Minibinder design against dihydrofolate reductase

The binder covered a surface of loops and short helices on dihydrofolate reductase from the Terrabacteria group, where hydrophobic side chains and exposed backbone lay beside a basic patch. All structures and binding effects here were computed, and none was measured.

Target sequence: MISLIAAYAHGRVIGKQGTIPWHLPDDMQYFKRTTSGHTIVMGYTTFASLGRPLPKRRNVVLTRRHTLEQPGIEVAHSIEDVLSLGDVFIIGGEEVYRQFLPLADRLYITEIELDVEGDRFFPAWDQQSFTLRASQEGLVDEKNPFPHTFFVYERKRPS

Starting binder, 78 residues: MIFPYMSEENLEALLEKYSEEELKKIIDKAKELGDKFSFNYAPATGKHFVYVPDPDDDDSWISYEVDENLNVISTDTI

The two are predicted to dock like this:
């Protein structure tokens, strides 16, 4: 099973200048509980931004680099390598989302009600190709100032 | 200039905003909060954050809201 997990603002903004242009702890906690105990797959730039492997997860970096060796990560060199891993969460960035969106069985999308400038985007996707399976309003408070909703979408299968 | 655990894009953006000398001071102050950190700017609120791994739970982050001199305004665990 191929799952993508992403949070994006209006216009599908996911990043600006190598960072996430908001602070939203509720979504960070959602990411942690959703991916804990699973295999996560990311591009090199996303791994570099995290600065370390995330604990309690199988960390896989998709890269063309043959010499990337760090404790706590595995390297995949192709989409086919990732497909051989079994069930995975694709956690970004933009290029990796674009590569795996056509193959995705499930999308975990946090939609953040925020206008912000970005230079990285979640790829355009056809919502009619997916069934909404879950919808949960995120916590809005002093620490979480932006309305946001956690959606789970599942790709429609021909019966 | 090489800053571990910082993306090249983030570093390039910071170098457009700060001189190398200013950036070294900013990084040195952020390292007082933790050896491995991420720096983040949230334009909608105008707030700056430094994230470090929680020394008591490595699956948690401590987030520091900081002023423009990296003085800690508030602290949270994520």
């Amino acid at each position: 099973m191929i799952s993508l997990i992403a949070a994006y603002a209006h216009g599908r903004v996911i990043g600006k200048q190598g960072t996430i242009p908001w602070h939203l702890p509720d979504d960070m906690q959602y990411f942690k509980r959703t991916t804990s105990g699973h295999t996560i797959v990311m591009g090199y730039t996303t791994f570099a931004s995290l600065g370390r492997p995330l604990p309690k997860r199988r960390n896989v970096v998709l890269t063309r680099r043959h010499t990337l060796e760090q404790p706590g990560i595995e390297v995949a060199h192709s989409i086919e390598d990732v497909l051989s891993l079994g069930d995975v969460f694709i956690i970004g960035g933009e290029e990796v989302y674009r590569q795996f969106l056509p193959l995705a069985d499930r999308l975990y999308i946090t939609e953040i009600e925020l206008d912000v400038e970005g230079d990285r985007f979640f790829p355009a996707w056809d919502q009619q190709s997916f069934t909404l399976r879950a919808s949960q309003e995120g916590l809005v408070d002093e620490k979480n100032p932006f309305p946001h909703t956690f959606f789970v979408y599942e790709r429609k299968r021909p019966s | 200039m090489i800053f571990p655990y910082m993306s090249e894009e983030n570093l390039e953006a910071l170098l457009e905003k700060y001189s190398e000398e200013e950036l070294k001071k900013i990084i040195d102050k952020a390292k007082e909060l933790g050896d491995k950190f991420s720096f983040n700017y949230a334009p909608a609120t105008g707030k700056h954050f430094v994230y470090v791994p929680d020394p008591d739970d490595d699956d948690s982050w401590i987030s520091y809201e900081v002023d423009e001199n990296l003085n800690v305004i508030s602290t949270d665990t994520i």

The site included the target's loop from Gln17 to His23, the helix bearing Met28 and Lys32, and the stretch from Leu50 to Arg57. Each trial mutated the incumbent, the best binder so far, and was compared with it. Mutations came in pairs, so individual effects could only be inferred.

Trial 1. Pro53 to Tyr and Ser60 to Tyr changed strand residues that respectively packed against target Arg52 and grazed target Lys32 and Arg52. Predicted binding was weaker. Tyr53 hydrogen-bonded to the backbone of target Leu50 and reached Leu54, while Tyr60 gained nothing and binder Asp59 left target Pro55. The large rings may have disturbed the loop between them.

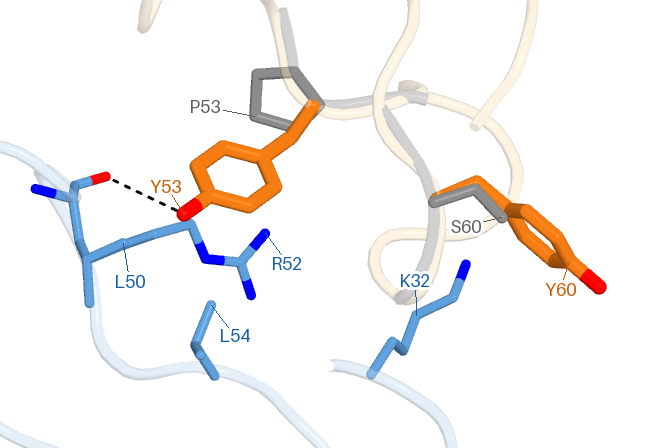
Pro53 to Tyr and Ser60 to Tyr near target Lys32, Leu50, Arg52 and Leu54, with old side chains gray, new ones orange and target residues blue. Here and below, any dashes link polar atoms that lie close in one sampled model; a bond that most other predictions lack is treated as absent in the text.

Trial 2. Phe49 to Met replaced a strand residue lying against target His23, and Trp61 to Tyr replaced one skimming target Arg52 and Leu54. The pair weakened predicted binding. Both kept their partners, but binder Asn40 lost its hydrogen bond to the backbone of target Trp22. Methionine may have suited the histidine ring less than an aromatic did.

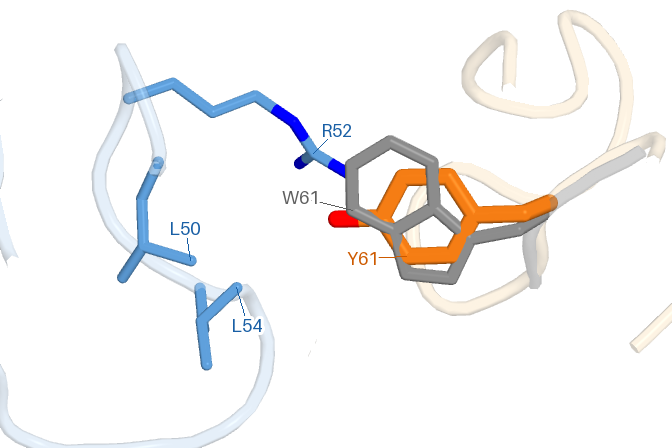
Trp61 to Tyr near target Leu50, Arg52 and Leu54.

Trial 3. Asp58 to Glu lengthened a loop residue touching target Arg52 and Pro55, and Ile78 to Leu reshaped the terminal residue on target Pro25 and Met28. Predicted binding was essentially unchanged, and the incumbent stayed. Leu78 also reached target His23, but these conservative substitutions preserved charge, hydrophobicity and both backbone hydrogen bonds to the target.

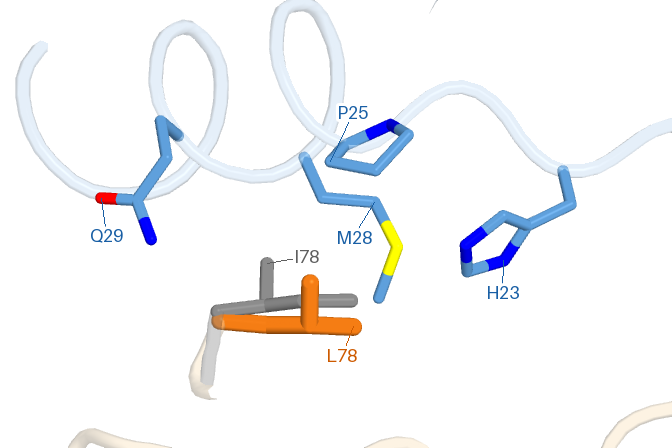
Ile78 to Leu near target His23, Pro25, Met28 and Gln29.

Trial 4. Tyr51 to Thr and Asp76 to Phe both fell in strands. The tyrosine had hydrogen-bonded to target His23 and packed against it and Met28, while the aspartate had formed a salt bridge with target Lys143. Predicted binding was far weaker. The complex could not be modelled reliably, perhaps because two anchors went at once.

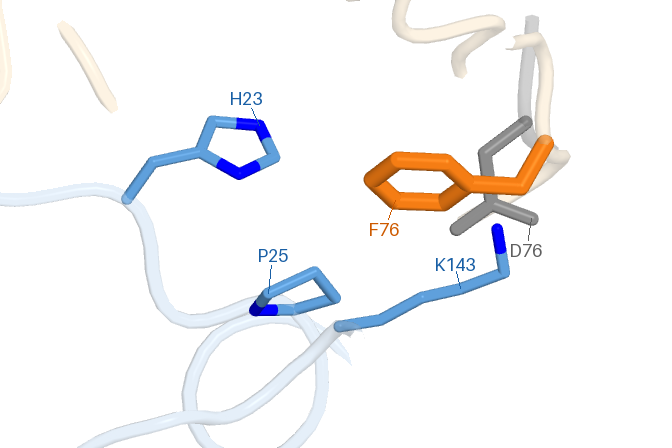
Asp76 to Phe near target His23, Pro25 and Lys143.

Trial 5. Tyr41 to His changed a strand residue at the fringe of target Ile20, Pro21 and Trp22, and Phe49 to Leu changed the ring on target His23. Predicted binding came out weaker. His41 stayed peripheral and Leu49 kept its partner. Binder Ala44 gained a backbone hydrogen bond with target Pro21 but left Phe146, and binder Asn40 lost its bond to target Trp22, suggesting an unfavorable shift.

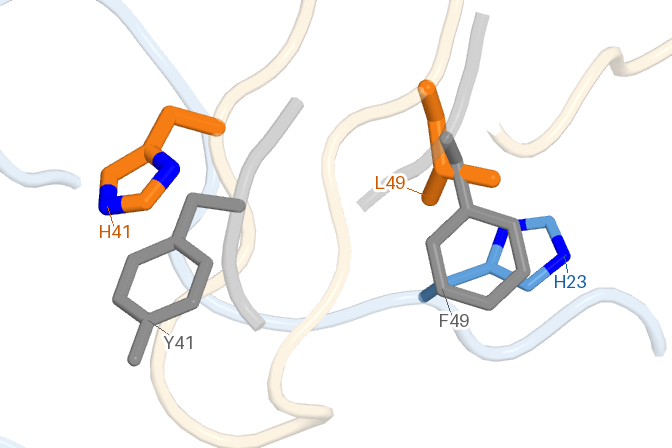
Tyr41 to His and Phe49 to Leu, with target His23.

Trial 6. Ala13 to Leu enlarged a helix residue resting on target Gln17, and Asp76 to Met replaced the acid paired with target Lys143. The result was weaker predicted binding. Leu13 found no new partner. Met76 packed against target Pro25 and Lys143, which probably did not repay the lost salt bridge.

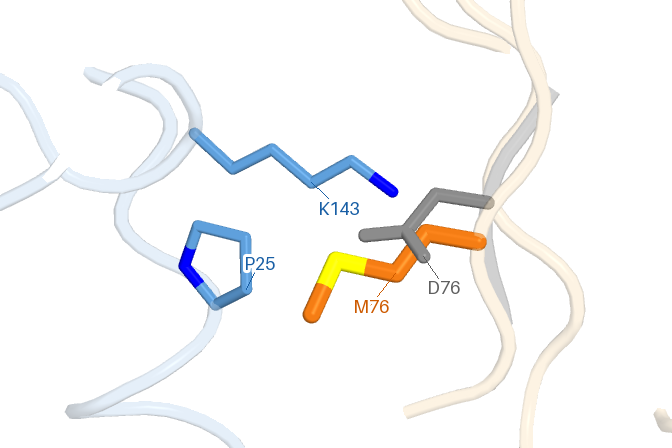
Asp76 to Met near target Pro25 and Lys143.

Trial 7. Tyr41 to Leu revisited the residue bordering target Ile20 to Trp22, and Thr75 to Val changed a strand residue with no lasting target contact. Predicted binding weakened. Neither newcomer engaged the target much, while binder Pro43 left target Val116 and binder Ala44 reached target Leu114. The contacts offered no clear explanation.

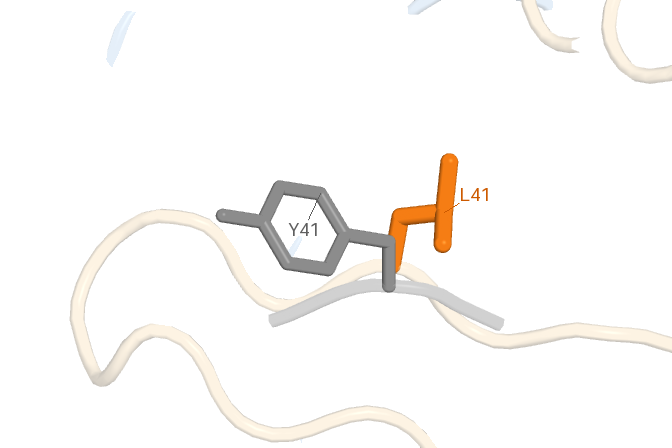
Tyr41 to Leu, with no target residue near enough to draw.

Trial 8. Asn10 to Ser shortened a helix residue that packed on target Thr19 and shared a backbone hydrogen bond with Gln17. Thr45 to Val changed a loop residue against target Phe146. Predicted binding was weaker. Val45 held its contact, but Ser10 disengaged and binder Glu9 left target Gln17, suggesting that the helix had loosened.

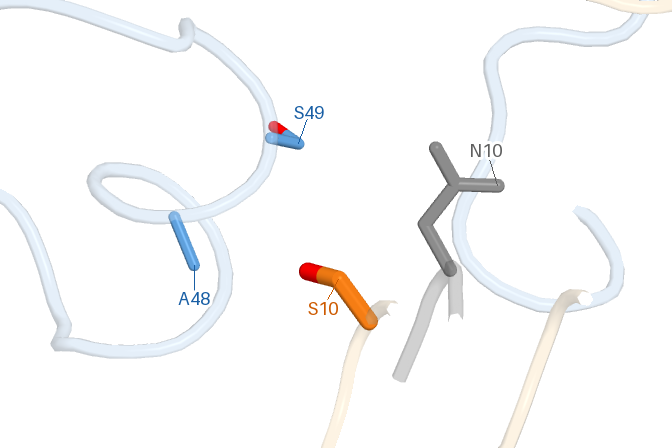
Asn10 to Ser near target Ala48 and Ser49, with the old binder superimposed on the new pose.

Trial 9. Ala44 to Glu put a charge on a loop residue touching target Phe146, and Asp76 to Asn neutralized the partner of target Lys143. Together they made predicted binding far weaker. Glu44 lay against target Leu114 and Phe146, probably a costly setting for a carboxylate. Asn76 hydrogen-bonded to the lysine but could not form a salt bridge.

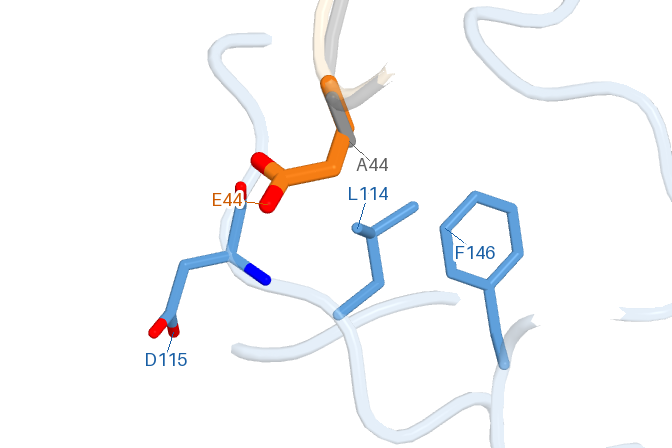
Ala44 to Glu near target Leu114, Asp115 and Phe146.

Trial 10. Ser38 to Ile changed a strand residue without a steady partner, and Phe49 to Tyr added a hydroxyl to the ring on target His23. Predicted binding was stronger, and this design became the incumbent. Ile38 packed against target Leu50, a plausible hydrophobic gain, while Tyr49 preserved the ring contact. Binder Asp59 lost its backbone hydrogen bond to target Lys32.

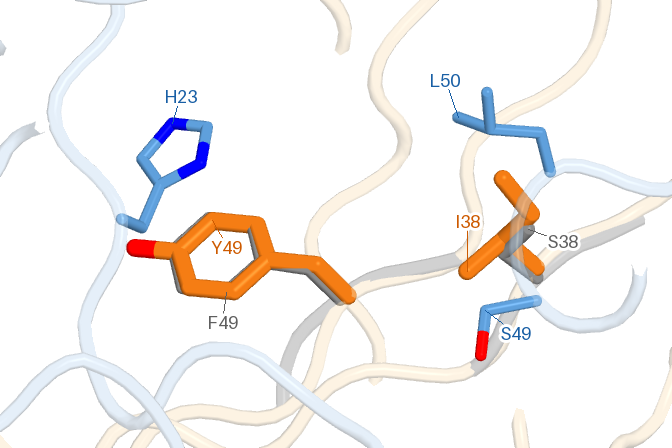
Phe49 to Tyr and Ser38 to Ile near target His23, Ser49 and Leu50.

Trial 11. Ala13 to Arg lengthened the residue on target Gln17, and Tyr51 to Leu replaced the ring that packed against and hydrogen-bonded to target His23. These mutations gave weaker predicted binding. Arg13 added no partner, and Leu51 only brushed target His23 and Met28. Binder Ser63 picked up a hydrogen bond to the histidine, apparently too little compensation.

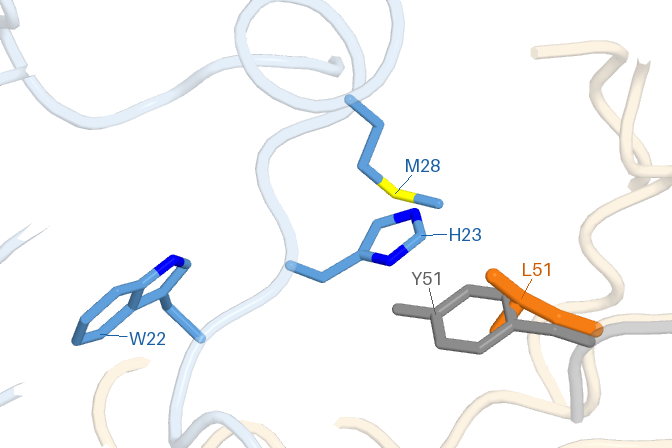
Tyr51 to Leu near target Trp22, His23 and Met28.

Trial 12. Ala13 to Thr changed the contact with target Gln17, and Ile38 to Phe enlarged the side chain on target Leu50. Predicted binding was weaker than the incumbent's. Thr13 kept its partner, but Phe38 lost the leucine, and binder Asn40 lost its bond to target Trp22. The ring probably fitted poorly, and threonine is also less favorable than alanine in a helix.

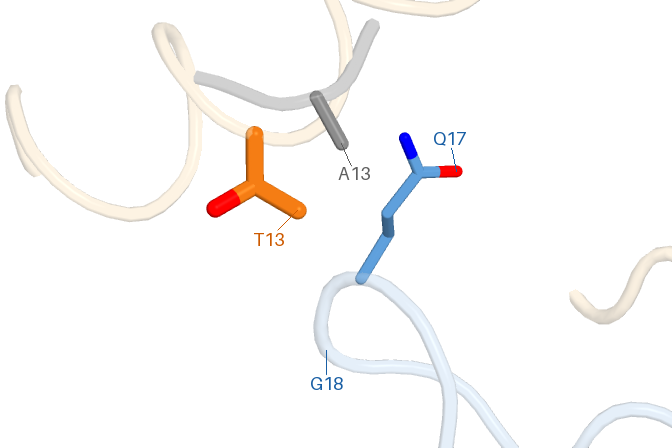
Ala13 to Thr near target Gln17 and Gly18.

Trial 13. Glu16 to Met altered a helix residue grazing target Gln17, and Ala42 to Ser altered a strand residue against target Trp22. Predicted binding held about level, so neither was kept. Met16 made no steady contact, and Ser42, apparently small enough to fit, still packed on the tryptophan.

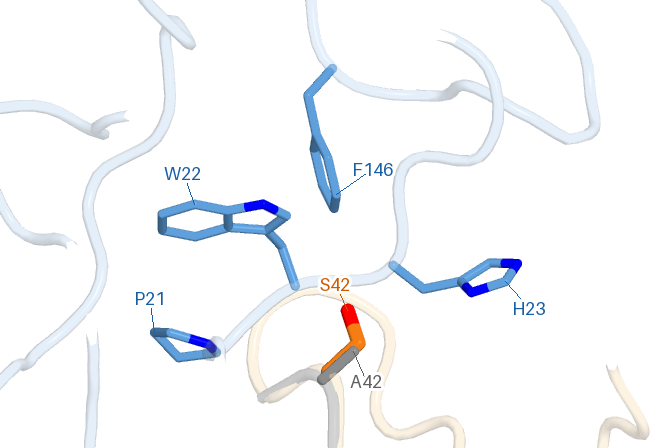
Ala42 to Ser near target Pro21, Trp22, His23 and Phe146.

Trial 14. Tyr5 to Asn shrank a loop residue on target Gly51, and Asn10 to Arg lengthened one that now only skimmed target Gln17 to Thr19. The pair strengthened predicted binding and was carried forward. Asn5 kept its contact, Arg10 packed along target Gly18 and Thr19, and binder Glu9 gained a hydrogen bond to that glycine's backbone. The longer side chain may have seated the helix more firmly.

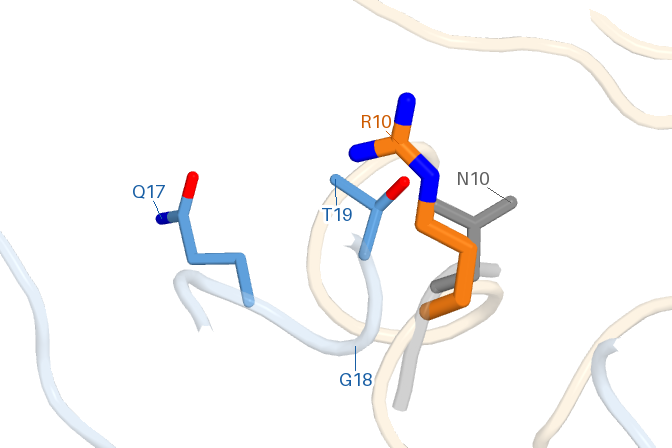
Asn10 to Arg near target Gln17, Gly18 and Thr19.

Trial 15. Phe39 to Leu changed a strand residue marginally touching target Thr19, and Pro43 to Ala changed a loop residue against target Pro21 and Val116. Predicted binding was stronger, and both were kept. Leu39 had no steady partner, but binder Ala43 and Ala44 each formed a backbone hydrogen bond with target Pro21, and Ala44 added target Leu114 to its packing. Replacing proline freed a backbone NH, which likely helped, although binder Asn40 lost a bond to target Thr19.

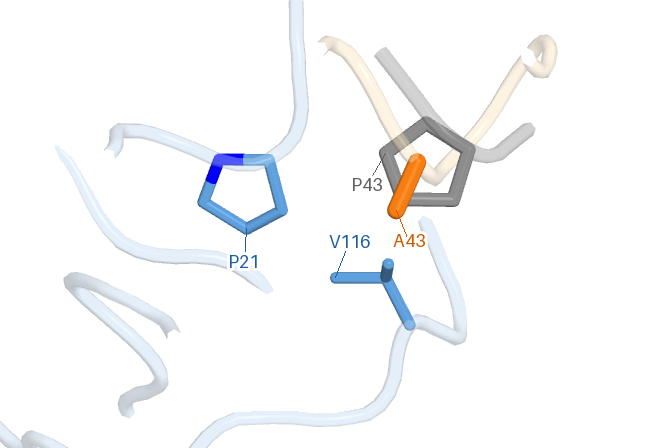
Pro43 to Ala near target Pro21 and Val116.

Trial 16. Glu12 to Lys reversed a helix charge with no steady target contact, and Lys36 to His changed a loop residue against target Arg52. Predicted binding showed no clear change, and the incumbent remained. Lys12 stayed unengaged and His36 kept the same partner, consistent with tolerant positions.

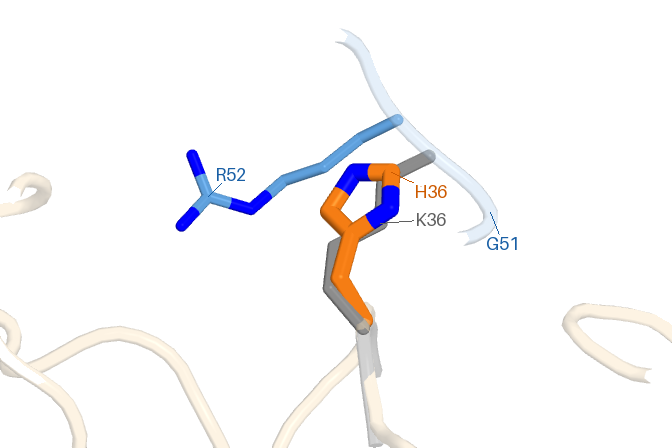
Lys36 to His near target Gly51 and Arg52.

The best design came from trial 15 and combined Tyr5 to Asn, Asn10 to Arg, Ser38 to Ile, Phe39 to Leu, Pro43 to Ala and Phe49 to Tyr. Its predicted binding was far stronger than the starting binder's, with a confidently modelled interface.

Final binder: MIFPNMSEERLEALLEKYSEEELKKIIDKAKELGDKFILNYAAATGKHYVYVPDPDDDDSWISYEVDENLNVISTDTI

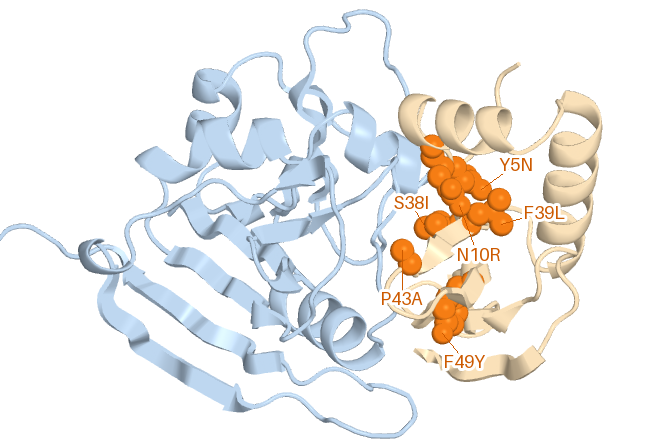
The final complex, with the target pale blue, the binder pale orange and side chains differing from the start as orange spheres.

The predictions favored aromatic binder residues at 49 and 51 against target His23, with Tyr51 supplying a hydrogen bond, and aliphatic Ile38 against target Leu50. They favored small residues at binder positions 42 to 44, bringing the backbone against target Pro21 and a methyl group against Leu114 and Phe146. In the binder's helix, they favored long Arg10 along target Gly18 and Thr19, and small Ala13 on target Gln17.

Around this center, binder acids met target bases: Glu9 with Arg120, Asp57 with Lys56, Asp59 with Arg57 and Asp76 with Lys143. Only the last was mutated, and every design lacking it had weaker predicted binding. With the caution that no mutation was tested alone, the predictions favored keeping that acid and Tyr41, and avoiding a charge at binder position 44, a ring at 38, larger residues at 13, paired tyrosines at 53 and 60, and nonaromatic residues at 49 or 51.